A minibinder for a DUF6292 domain protein

The starting design is a minibinder of 83 residues directed at a DUF6292 domain-containing protein from Amycolatopsis arida. All structures and outcomes here are a model's predictions, and none is an experimental measurement.

Target sequence: MPTRMSEVGDKRHLQVTMSRPRPVRRVTPPAEPPVLPERSLAGYVHAVAAELGVGPAGTGVEVADVNTGYVALPQRCPRYPNRDLMLVWGDRDGWVVAVETDPAEEPVIVAYFADDVLPEPAEVARFVRGLGAGEPVGLVVPPRWRERSATGDLAARLERYAPHARYFPPPF

Starting design: MSKRKVSKEELERLESLKRQFQEKKMRLVFKALMGNYPPDDGDSPNPLVPKEGTPRYEEFLEAKEVWKAYMEARENIEAQQAQ

Co-folded model of the target and the binder:
């Protein structure tokens, strides 16, 4: 959903304008979607969740044509005080905090993490806590890490997290 | 009226429903949103609603049911605490 829902409002509220020198690189062909090891991604998501006090039961991952991760957030933010929040990872845009919505309705984006597609788990936790405290952090426009060729080798970067995965099923 | 007593069982059920919904939503909505791709066969007027008769539609129905149960449970608790 690159088409905005709640961004119909004032564009001057977008924090990304100062960090968006798009012409730094000519348009390149989109990179192929990465093939990610499920255990490595689950381990990474579990490590992020642990920094937020969320156990593996509050997480999920899916390795498919789009690789995603999910962490159930226990906190809300002042901007949406009556709404639940969720923390989602995608291989194109990295981490994003969004408001939980009906499955038929587009999620309301609160902020994308600005600095990296795969930040250290503690950095993600600090970002989430900052949003919960009302700090003006992150981006309201997707950073498009993969389209900018700015992800590096995600599978290699994730490999060190494989030991953190708690719930991979045994063969039997 | 004084504060409503929220039982341990109600809180446990609410948390369980929240986790169930979030797991199912990750499999459905975020794939469409984060992957920016159409429903399986492209016939749905709402791209977040899969076409009936597909496995993704069955997952979507499950998510809708859990969402409804979670929202009802949460609204009941919150309505009783509003003074």
């Amino acid at each position: 959903m690159p088409t905005r829902m709640s961004e119909v409002g004032d564009k001057r509220h977008l924090q990304v304008t100062m960090s968006r020198p798009r012409p730094v690189r000519r348009v390149t062909p989109p990179a192929e979607p990465p093939v990610l090891p499920e255990r490595s991604l689950a381990g990474y998501v579990h490590a992020v969740a642990a920094e937020l006090g969320v156990g593996p039961a509050g997480t999920g991952v899916e390795v498919a044509d789009v690789n995603t991760g999910y962490v159930a957030l226990p906190q809300r933010c002042p901007r949406y005080p009556n709404r639940d929040l969720m923390l989602v990872w995608g291989d194109r845009d990295g981490w994003v905090v969004a408001v939980e919505t009906d499955p038929a309705e587009e999620p309301v984006i609160v902020a994308y993490f600005a600095d990296d597609v795969l930040p250290e788990p503690a950095e993600v936790a600090r970002f989430v806590r900052g949003l919960g405290a009302g700090e003006p952090v992150g981006l309201v426009v997707p950073p498009r890490w993969r389209e900018r060729s700015a992800t590096g080798d995600l599978a290699a970067r994730l490999e060190r997290y494989a030991p953190h995965a708690r719930y991979f099923p045994p063969p039997f | 009226m004084s504060k409503r007593k929220v039982s341990k069982e109600e809180l446990e059920r609410l948390e369980s429903l929240k986790r169930q919904f979030q797991e199912k939503k990750m499999r459905l909505v975020f794939k469409a949103l984060m992957g920016n791709y159409p429903p399986d066969d492209g016939d749905s007027p709402n791209p977040l609603v899969p076409k009936e008769g597909t496995p993704r539609y069955e997952e979507f129905l499950e998510a809708k049911e859990v969402w409804k149960a979670y929202m009802e449970a949460r609204e009941n608790i919150e309505a009783q605490q509003a003074q």

The binder's first helix lies across the target's strands, with Met26 and Phe30 against target Tyr70. Its second helix sets Phe60 and Trp67 against the target loop around Pro103, while Arg74 and Glu78 pair with target Asp84 and Arg76. Leu48, in the binder's connecting loop, meets the target from Ala104 to Glu106. Each round makes replacements in the best binder so far, called the reference.

Round 1. Lys25Asn, Phe30Gln and Ala63Tyr leave predicted binding about the same. The shorter Asn25 gives up hydrogen bonding to target Thr101, while Gln30 still lies against target Tyr70 and Val88, and Tyr63 against target Pro103. New salt bridges from binder Lys18 to target Asp84 and Glu100 may compensate. The starting design remains the reference.

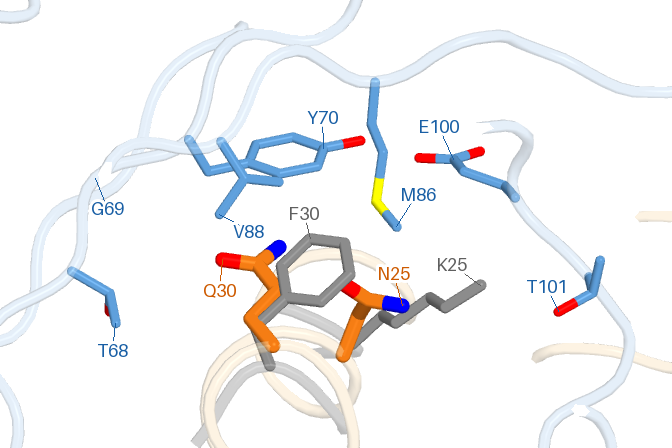
Phe30Gln and Lys25Asn near target Tyr70, Val88 and Thr101, with old side chains gray, new ones orange and target residues blue. Only one of the repeated predictions is pictured each time, with dashes for its possible hydrogen bonds; the discussion ignores those that don't recur across predictions.

Round 2. Gln22Phe, Ala63Ile and Glu78Ala are predicted to impair binding. In the first helix, Phe22 reaches target Met86 and Glu100 but cannot make glutamine's hydrogen bond to target Tyr70. Ile63 still meets target Pro103, and Ala78 forfeits the salt bridge to target Arg76. The added nonpolar surface apparently does not repay the lost polar pairings.

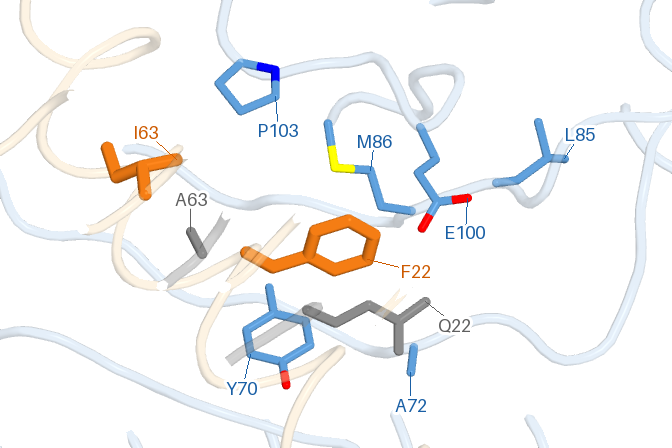
Gln22Phe and Ala63Ile with target Tyr70, Met86, Glu100 and Pro103.

Round 3. With Ala63Met, Lys64Arg and Tyr70Val, all in the second helix, the design is less likely to bind, by the model. The original residues touch target Pro103, pair with target Asp102 and hydrogen-bond to target Asp84, respectively. The variant cannot be placed reliably, so crowding beside the proline is only a guess.

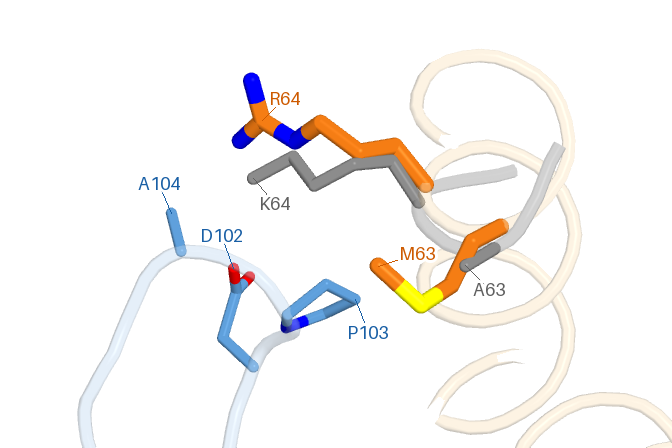
Lys64Arg and Ala63Met, laid onto the earlier pose, beside target Asp102, Pro103 and Ala104.

Round 4. Lys18Asn, Arg27His and Phe60Ile are predicted to impair binding severely. The two basic residues of the first helix only graze the target in the reference, whereas Phe60 covers target Pro103 and Ala104. Loss of that flat ring is a plausible cause, though the variant's position is too uncertain to tell.

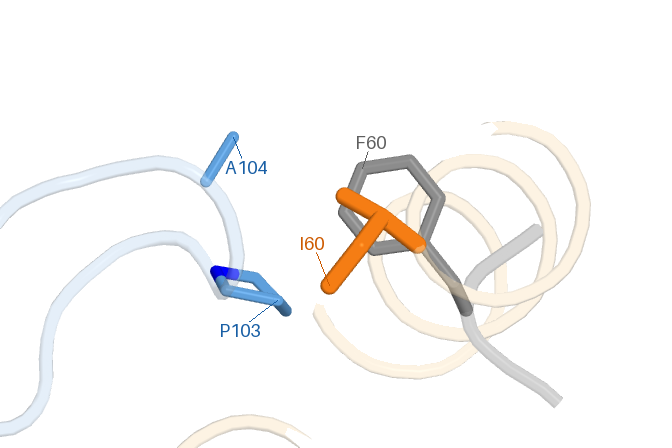
Phe60Ile beside target Pro103 and Ala104.

Round 5. Lys18Gln, Leu48Val and Arg74Val make the design much less likely to bind, by the model. No dependable arrangement emerges. Valine has less reach than Leu48, which lies along target Ala104 to Glu106, and cannot reproduce Arg74's salt bridge to target Asp84. Both Lys18Gln and Arg74Val remove positive charge near that aspartate.

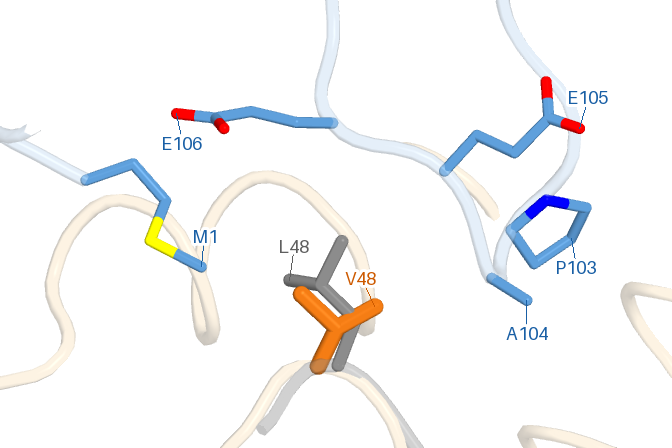
Leu48Val, laid onto the earlier pose, near target Ala104, Glu105 and Glu106.

Round 6. Leu33Gln, Pro47Tyr and Lys64Gln are predicted to improve binding. Gln33 keeps leucine's contact with target Pro107 and adds a hydrogen bond to the backbone of target Glu105. In the binder's loop, Tyr47 touches and hydrogen-bonds to target Glu106, where proline had no lasting contact. Gln64 trades a salt bridge with target Asp102 for a hydrogen bond. These polar groups seem to suit the acidic loop, and all three enter the reference.

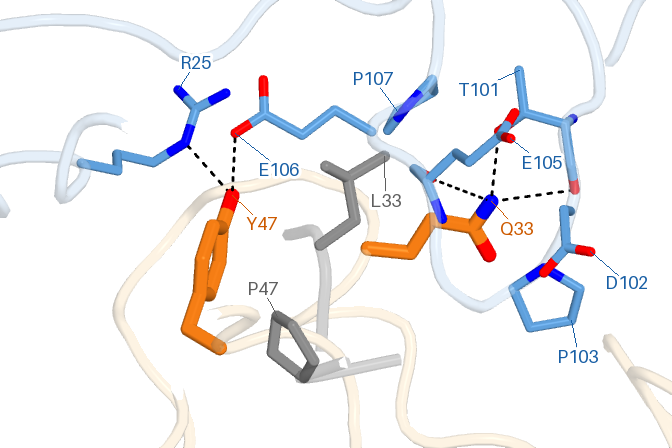
Leu33Gln and Pro47Tyr with target Glu105, Glu106 and Pro107.

Round 7. After Met26Gln, Pro45Met and Ala63Tyr, the design is less likely to bind, by the model. Gln26 keeps methionine's contact with target Gly60 but loses Thr59 and Tyr70, perhaps because an amide suits that surface less well. Met45 stays clear of the target. Tyr63 leans on target Pro103, while binder Phe21 leaves that proline and Tyr47 loosens against target Glu106.

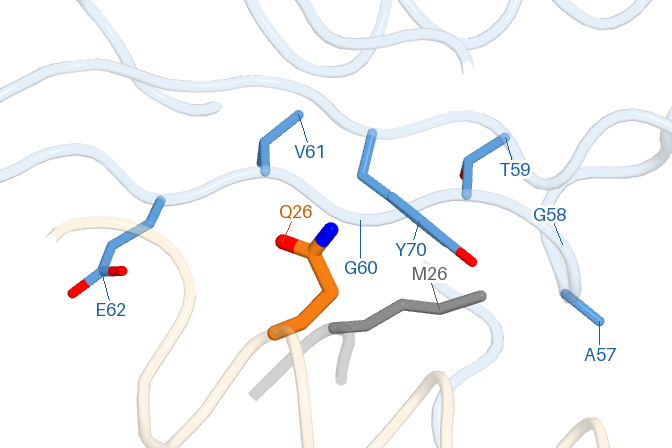
Met26Gln near target Thr59, Gly60 and Tyr70.

Round 8. Phe60Val, Ala63Glu and Tyr70Arg are predicted to impair binding greatly. The model finds no convincing placement. Valine removes the ring over target Pro103 and Ala104, glutamate brings negative charge toward an acidic loop, and arginine displaces the hydrogen-bonding partner of target Asp84. As in round 4, a large setback accompanies a smaller, branched residue at binder position 60.

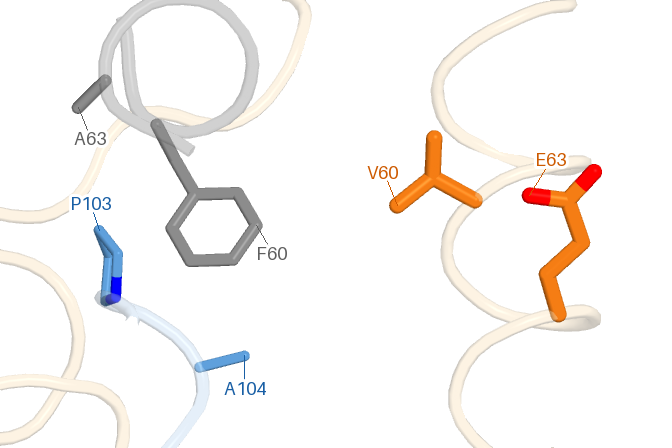
Phe60Val and Ala63Glu, laid onto the earlier pose, beside target Pro103 and Ala104.

Round 9. By the model, Leu28Ile, Gln33His and Leu48Phe leave the design far less likely to bind. In the reference, Leu28 only brushes target Pro103, while Gln33 and Leu48 flank target Glu105. Two flexible side chains there become rings, but with no trustworthy structure for the variant, the cause stays open.

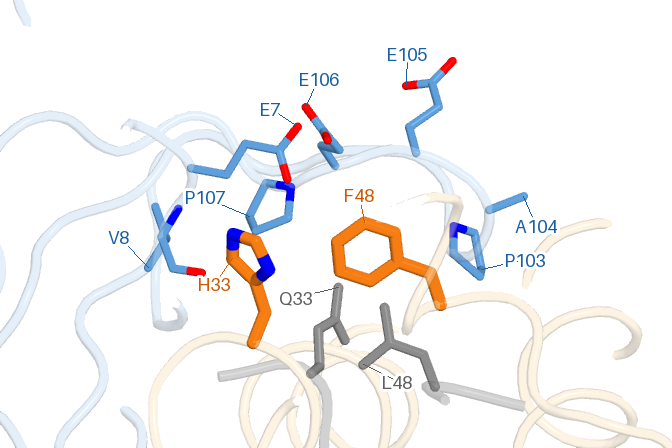
Leu48Phe and Gln33His near the target loop from Pro103 to Pro107.

Round 10. Gln22Met, Gln64Thr and Tyr70His are predicted to impair binding. The binder shifts, with Met22 settling against target Tyr70 and Met86, and His70 hydrogen-bonding to target Glu100 in place of Asp84. The short Thr64 loses the bond to target Asp102 and most of its contact with Pro103, and binder Lys25 parts from target Glu100. A looser hold on this loop may explain the result.

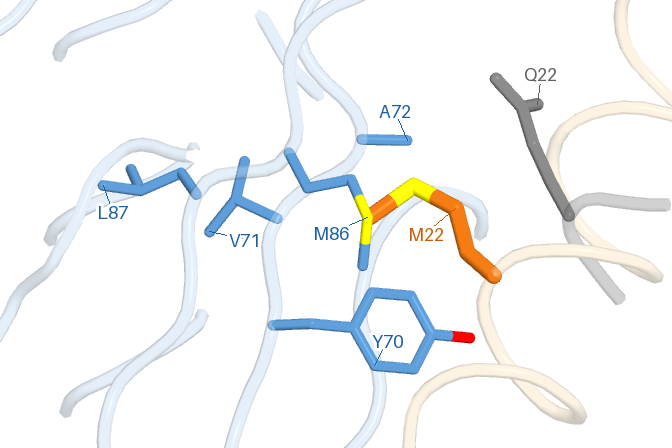
Gln22Met with target Tyr70, Ala72 and Met86.

Round 11. Lys25Phe, Trp67Tyr and Arg74Lys make binding far less likely, by the model. In a shifted pose, Phe25 meets target Met86 and Pro103 but cannot pair with Glu100. Tyr67 covers only target Asp102 and Pro103, whereas tryptophan also spans Glu100 and Thr101. Lys74 loses arginine's links to target Asp84 and the Asn82 backbone, suggesting that positive charge alone is insufficient.

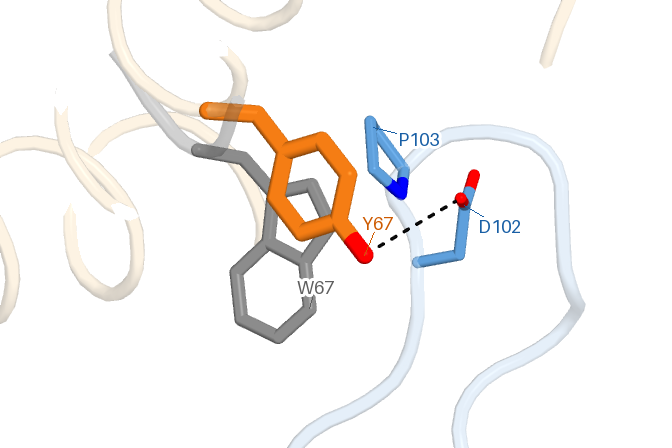
Trp67Tyr beside target Asp102 and Pro103, with the old binder laid onto the new pose.

Round 12. Glu23Ala, Lys24Arg and Glu52Pro make the design more likely to bind, by the model. None of the old residues has a lasting target contact. As the binder shifts, Ala23 nestles against target Tyr70, Pro171 and Phe172, and Arg24 also meets Phe172; Pro52, in the loop, stays away. Binder Lys18 gains a salt bridge to target Asp84. A small, uncharged residue at position 23 may let the first helix approach these rings. All three replacements are carried forward.

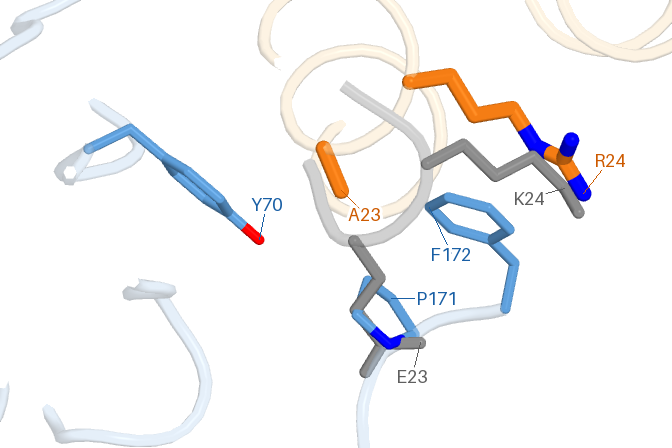
Glu23Ala and Lys24Arg with target Tyr70, Pro171 and Phe172, the old binder laid onto the new pose.

Round 13. Gln33Ile, Gln64Glu and Ile77Tyr are predicted to improve binding greatly. The pose changes again, and Ile33 exchanges hydrogen bonds to target Arg92 and Glu106 for a nonpolar contact with Pro142. Glu64 stays against target Pro103 but brings a like charge near Asp102, and position 77 makes no lasting contact before or after. These local changes hardly explain so large a gain, which may come from the new seating. This variant becomes the reference.

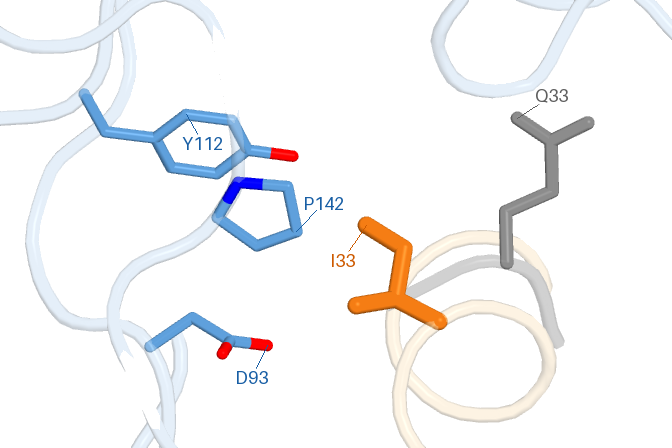
Gln33Ile near target Asp93, Tyr112 and Pro142, with the old binder laid onto the new pose.

Round 14. Pro38Phe, Pro39Val and Tyr70Ala have little effect on predicted binding. Both loop prolines are away from the interface; Phe38 just grazes target Arg26, and Val39 finds no partner. Ala70 drops the hydrogen bond to target Asp84 and the binder shifts, so that bond appears dispensable here. The reference is unchanged.

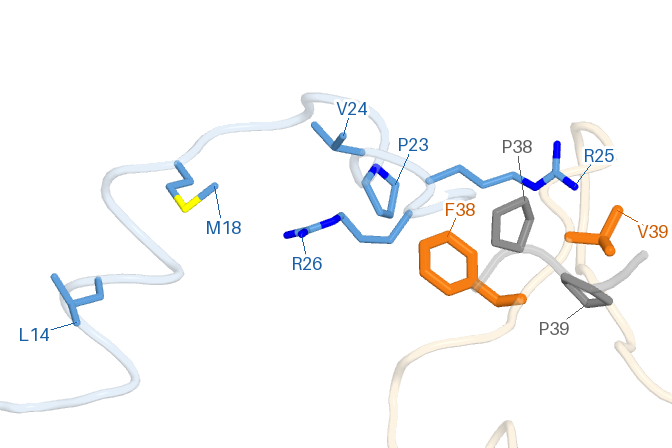
Pro38Phe and Pro39Val near target Arg25 and Arg26.

Round 15. With Val29Ala, Leu48Tyr and Phe60Tyr, the design is about as likely to bind as the reference, by the model. Ala29 still touches target Pro107, and Tyr60 still covers target Pro103 and Ala104. Tyr48 trades target Glu105 for Pro107, while binder Tyr47 lets go of target Glu106. A ring evidently fits at position 48 here, so bulk alone is a poor explanation for round 9.

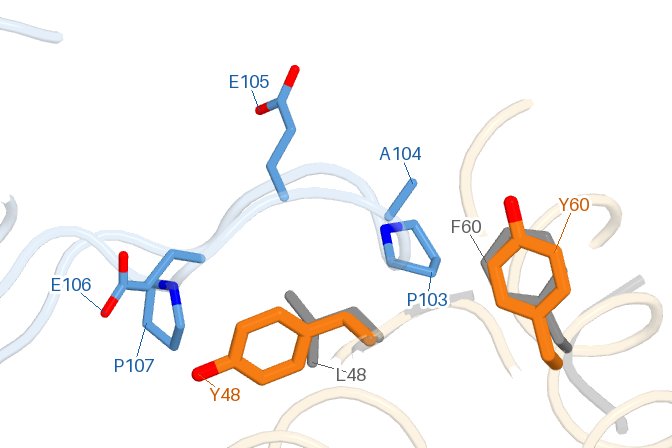
Leu48Tyr and Phe60Tyr along the target loop from Pro103 to Pro107.

Round 16. Pro45Val, Phe60Tyr and Tyr70Trp leave predicted binding essentially unchanged. Position 45 remains out of contact, and Trp70 rests against target Asp84 without the former hydrogen bond. Tyr60 preserves the contacts with target Pro103 and Ala104, consistent with the ring being what matters there.

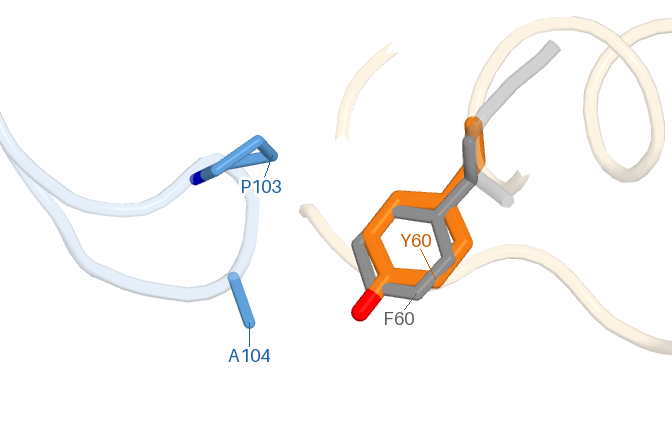
Phe60Tyr beside target Pro103 and Ala104.

Round 17. Phe21His, Arg24Lys and Tyr47Pro make binding neither more nor less likely, by the model. Position 21 stays off the target, and position 24 swaps a faint contact with target Phe172 for one with Glu62. Pro47 abandons target Glu106, but the binder shifts and Ile33 reaches that residue instead of Pro142, possibly offsetting the loss.

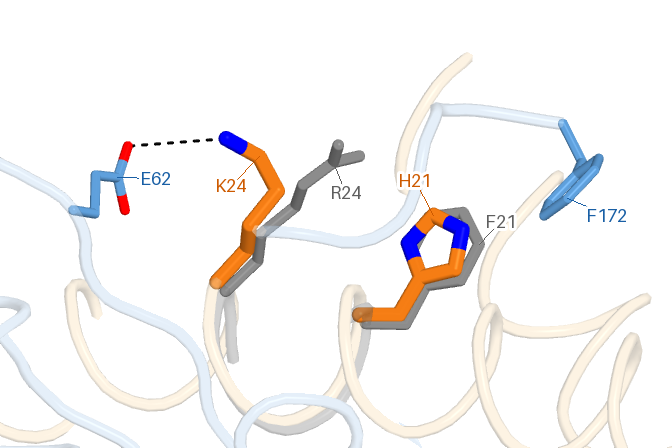
Arg24Lys and Phe21His with target Glu62 and Phe172.

Round 18. Lys18Tyr, Phe60Tyr and Ala63Ile are predicted to impair binding. Tyr18 hydrogen-bonds to target Glu100 but cannot reproduce lysine's salt bridges to Asp84 and Glu100. In the shifted pose, Tyr60 and Ile63 touch target Pro103, but Tyr60 leaves Ala104. Since Phe60Tyr is tolerated in earlier rounds, the lost charge or the extra bulk at position 63 is the likelier cause.

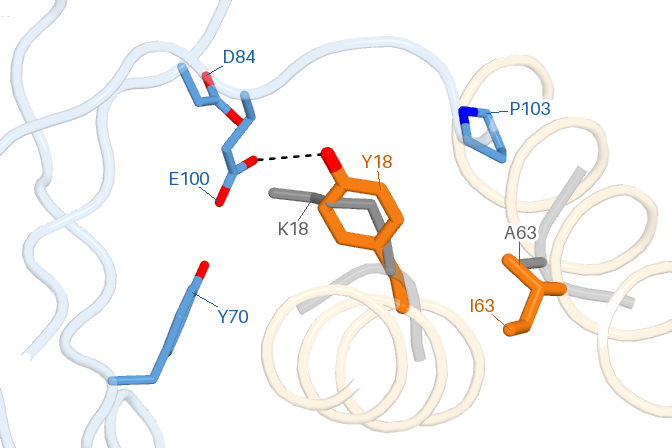
Lys18Tyr and Ala63Ile with target Asp84, Glu100 and Pro103.

The best design overall is that of round 13, predicted to bind far better than the start, with an interface the model places confidently. It carries Glu23Ala, Lys24Arg, Leu33Ile, Pro47Tyr, Glu52Pro, Lys64Glu and Ile77Tyr.

Final design: MSKRKVSKEELERLESLKRQFQARKMRLVFKAIMGNYPPDDGDSPNYLVPKPGTPRYEEFLEAEEVWKAYMEARENYEAQQAQ

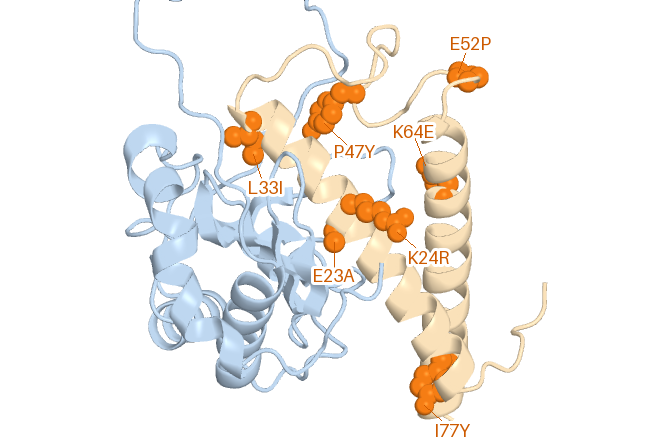
The final complex, with the target pale blue, the binder pale orange and side chains that differ from the start as orange spheres.

Because replacements always come in groups, their individual roles remain inferences. The predictions favor a binder that encloses the target's Pro103 loop, with Phe or Tyr at position 60, Trp at 67 and Ala at 63. Gln22 and Lys25 hydrogen-bond to that loop, although Asn is tolerated at 25 in the starting design. Leu or Tyr serves at 48, and Gln or Glu at 64.

Over the target's strands, the favored first helix offers nonpolar side chains: a small Ala23 against target Tyr70, Met26 against target Met86 and Val88, Phe30 spread over target Val88 and its neighbors, and Ile33 at target Pro142. The target's acidic Asp84 and Glu100 call for binder Lys18, with Arg74 also pairing with Asp84. Binder Arg27 and Lys31 meet target Asp65, and binder Glu78 meets target Arg76. Binder positions 21, 24, 45, 47 and 70 tolerate some change in the final design.

The predictions argue against small branched residues at binder position 60, a smaller ring at 67, nonpolar residues at 22, an uncharged residue at 18 and loss of arginine at 74. Enlarging Ala63 never accompanies a predicted gain and usually accompanies a loss.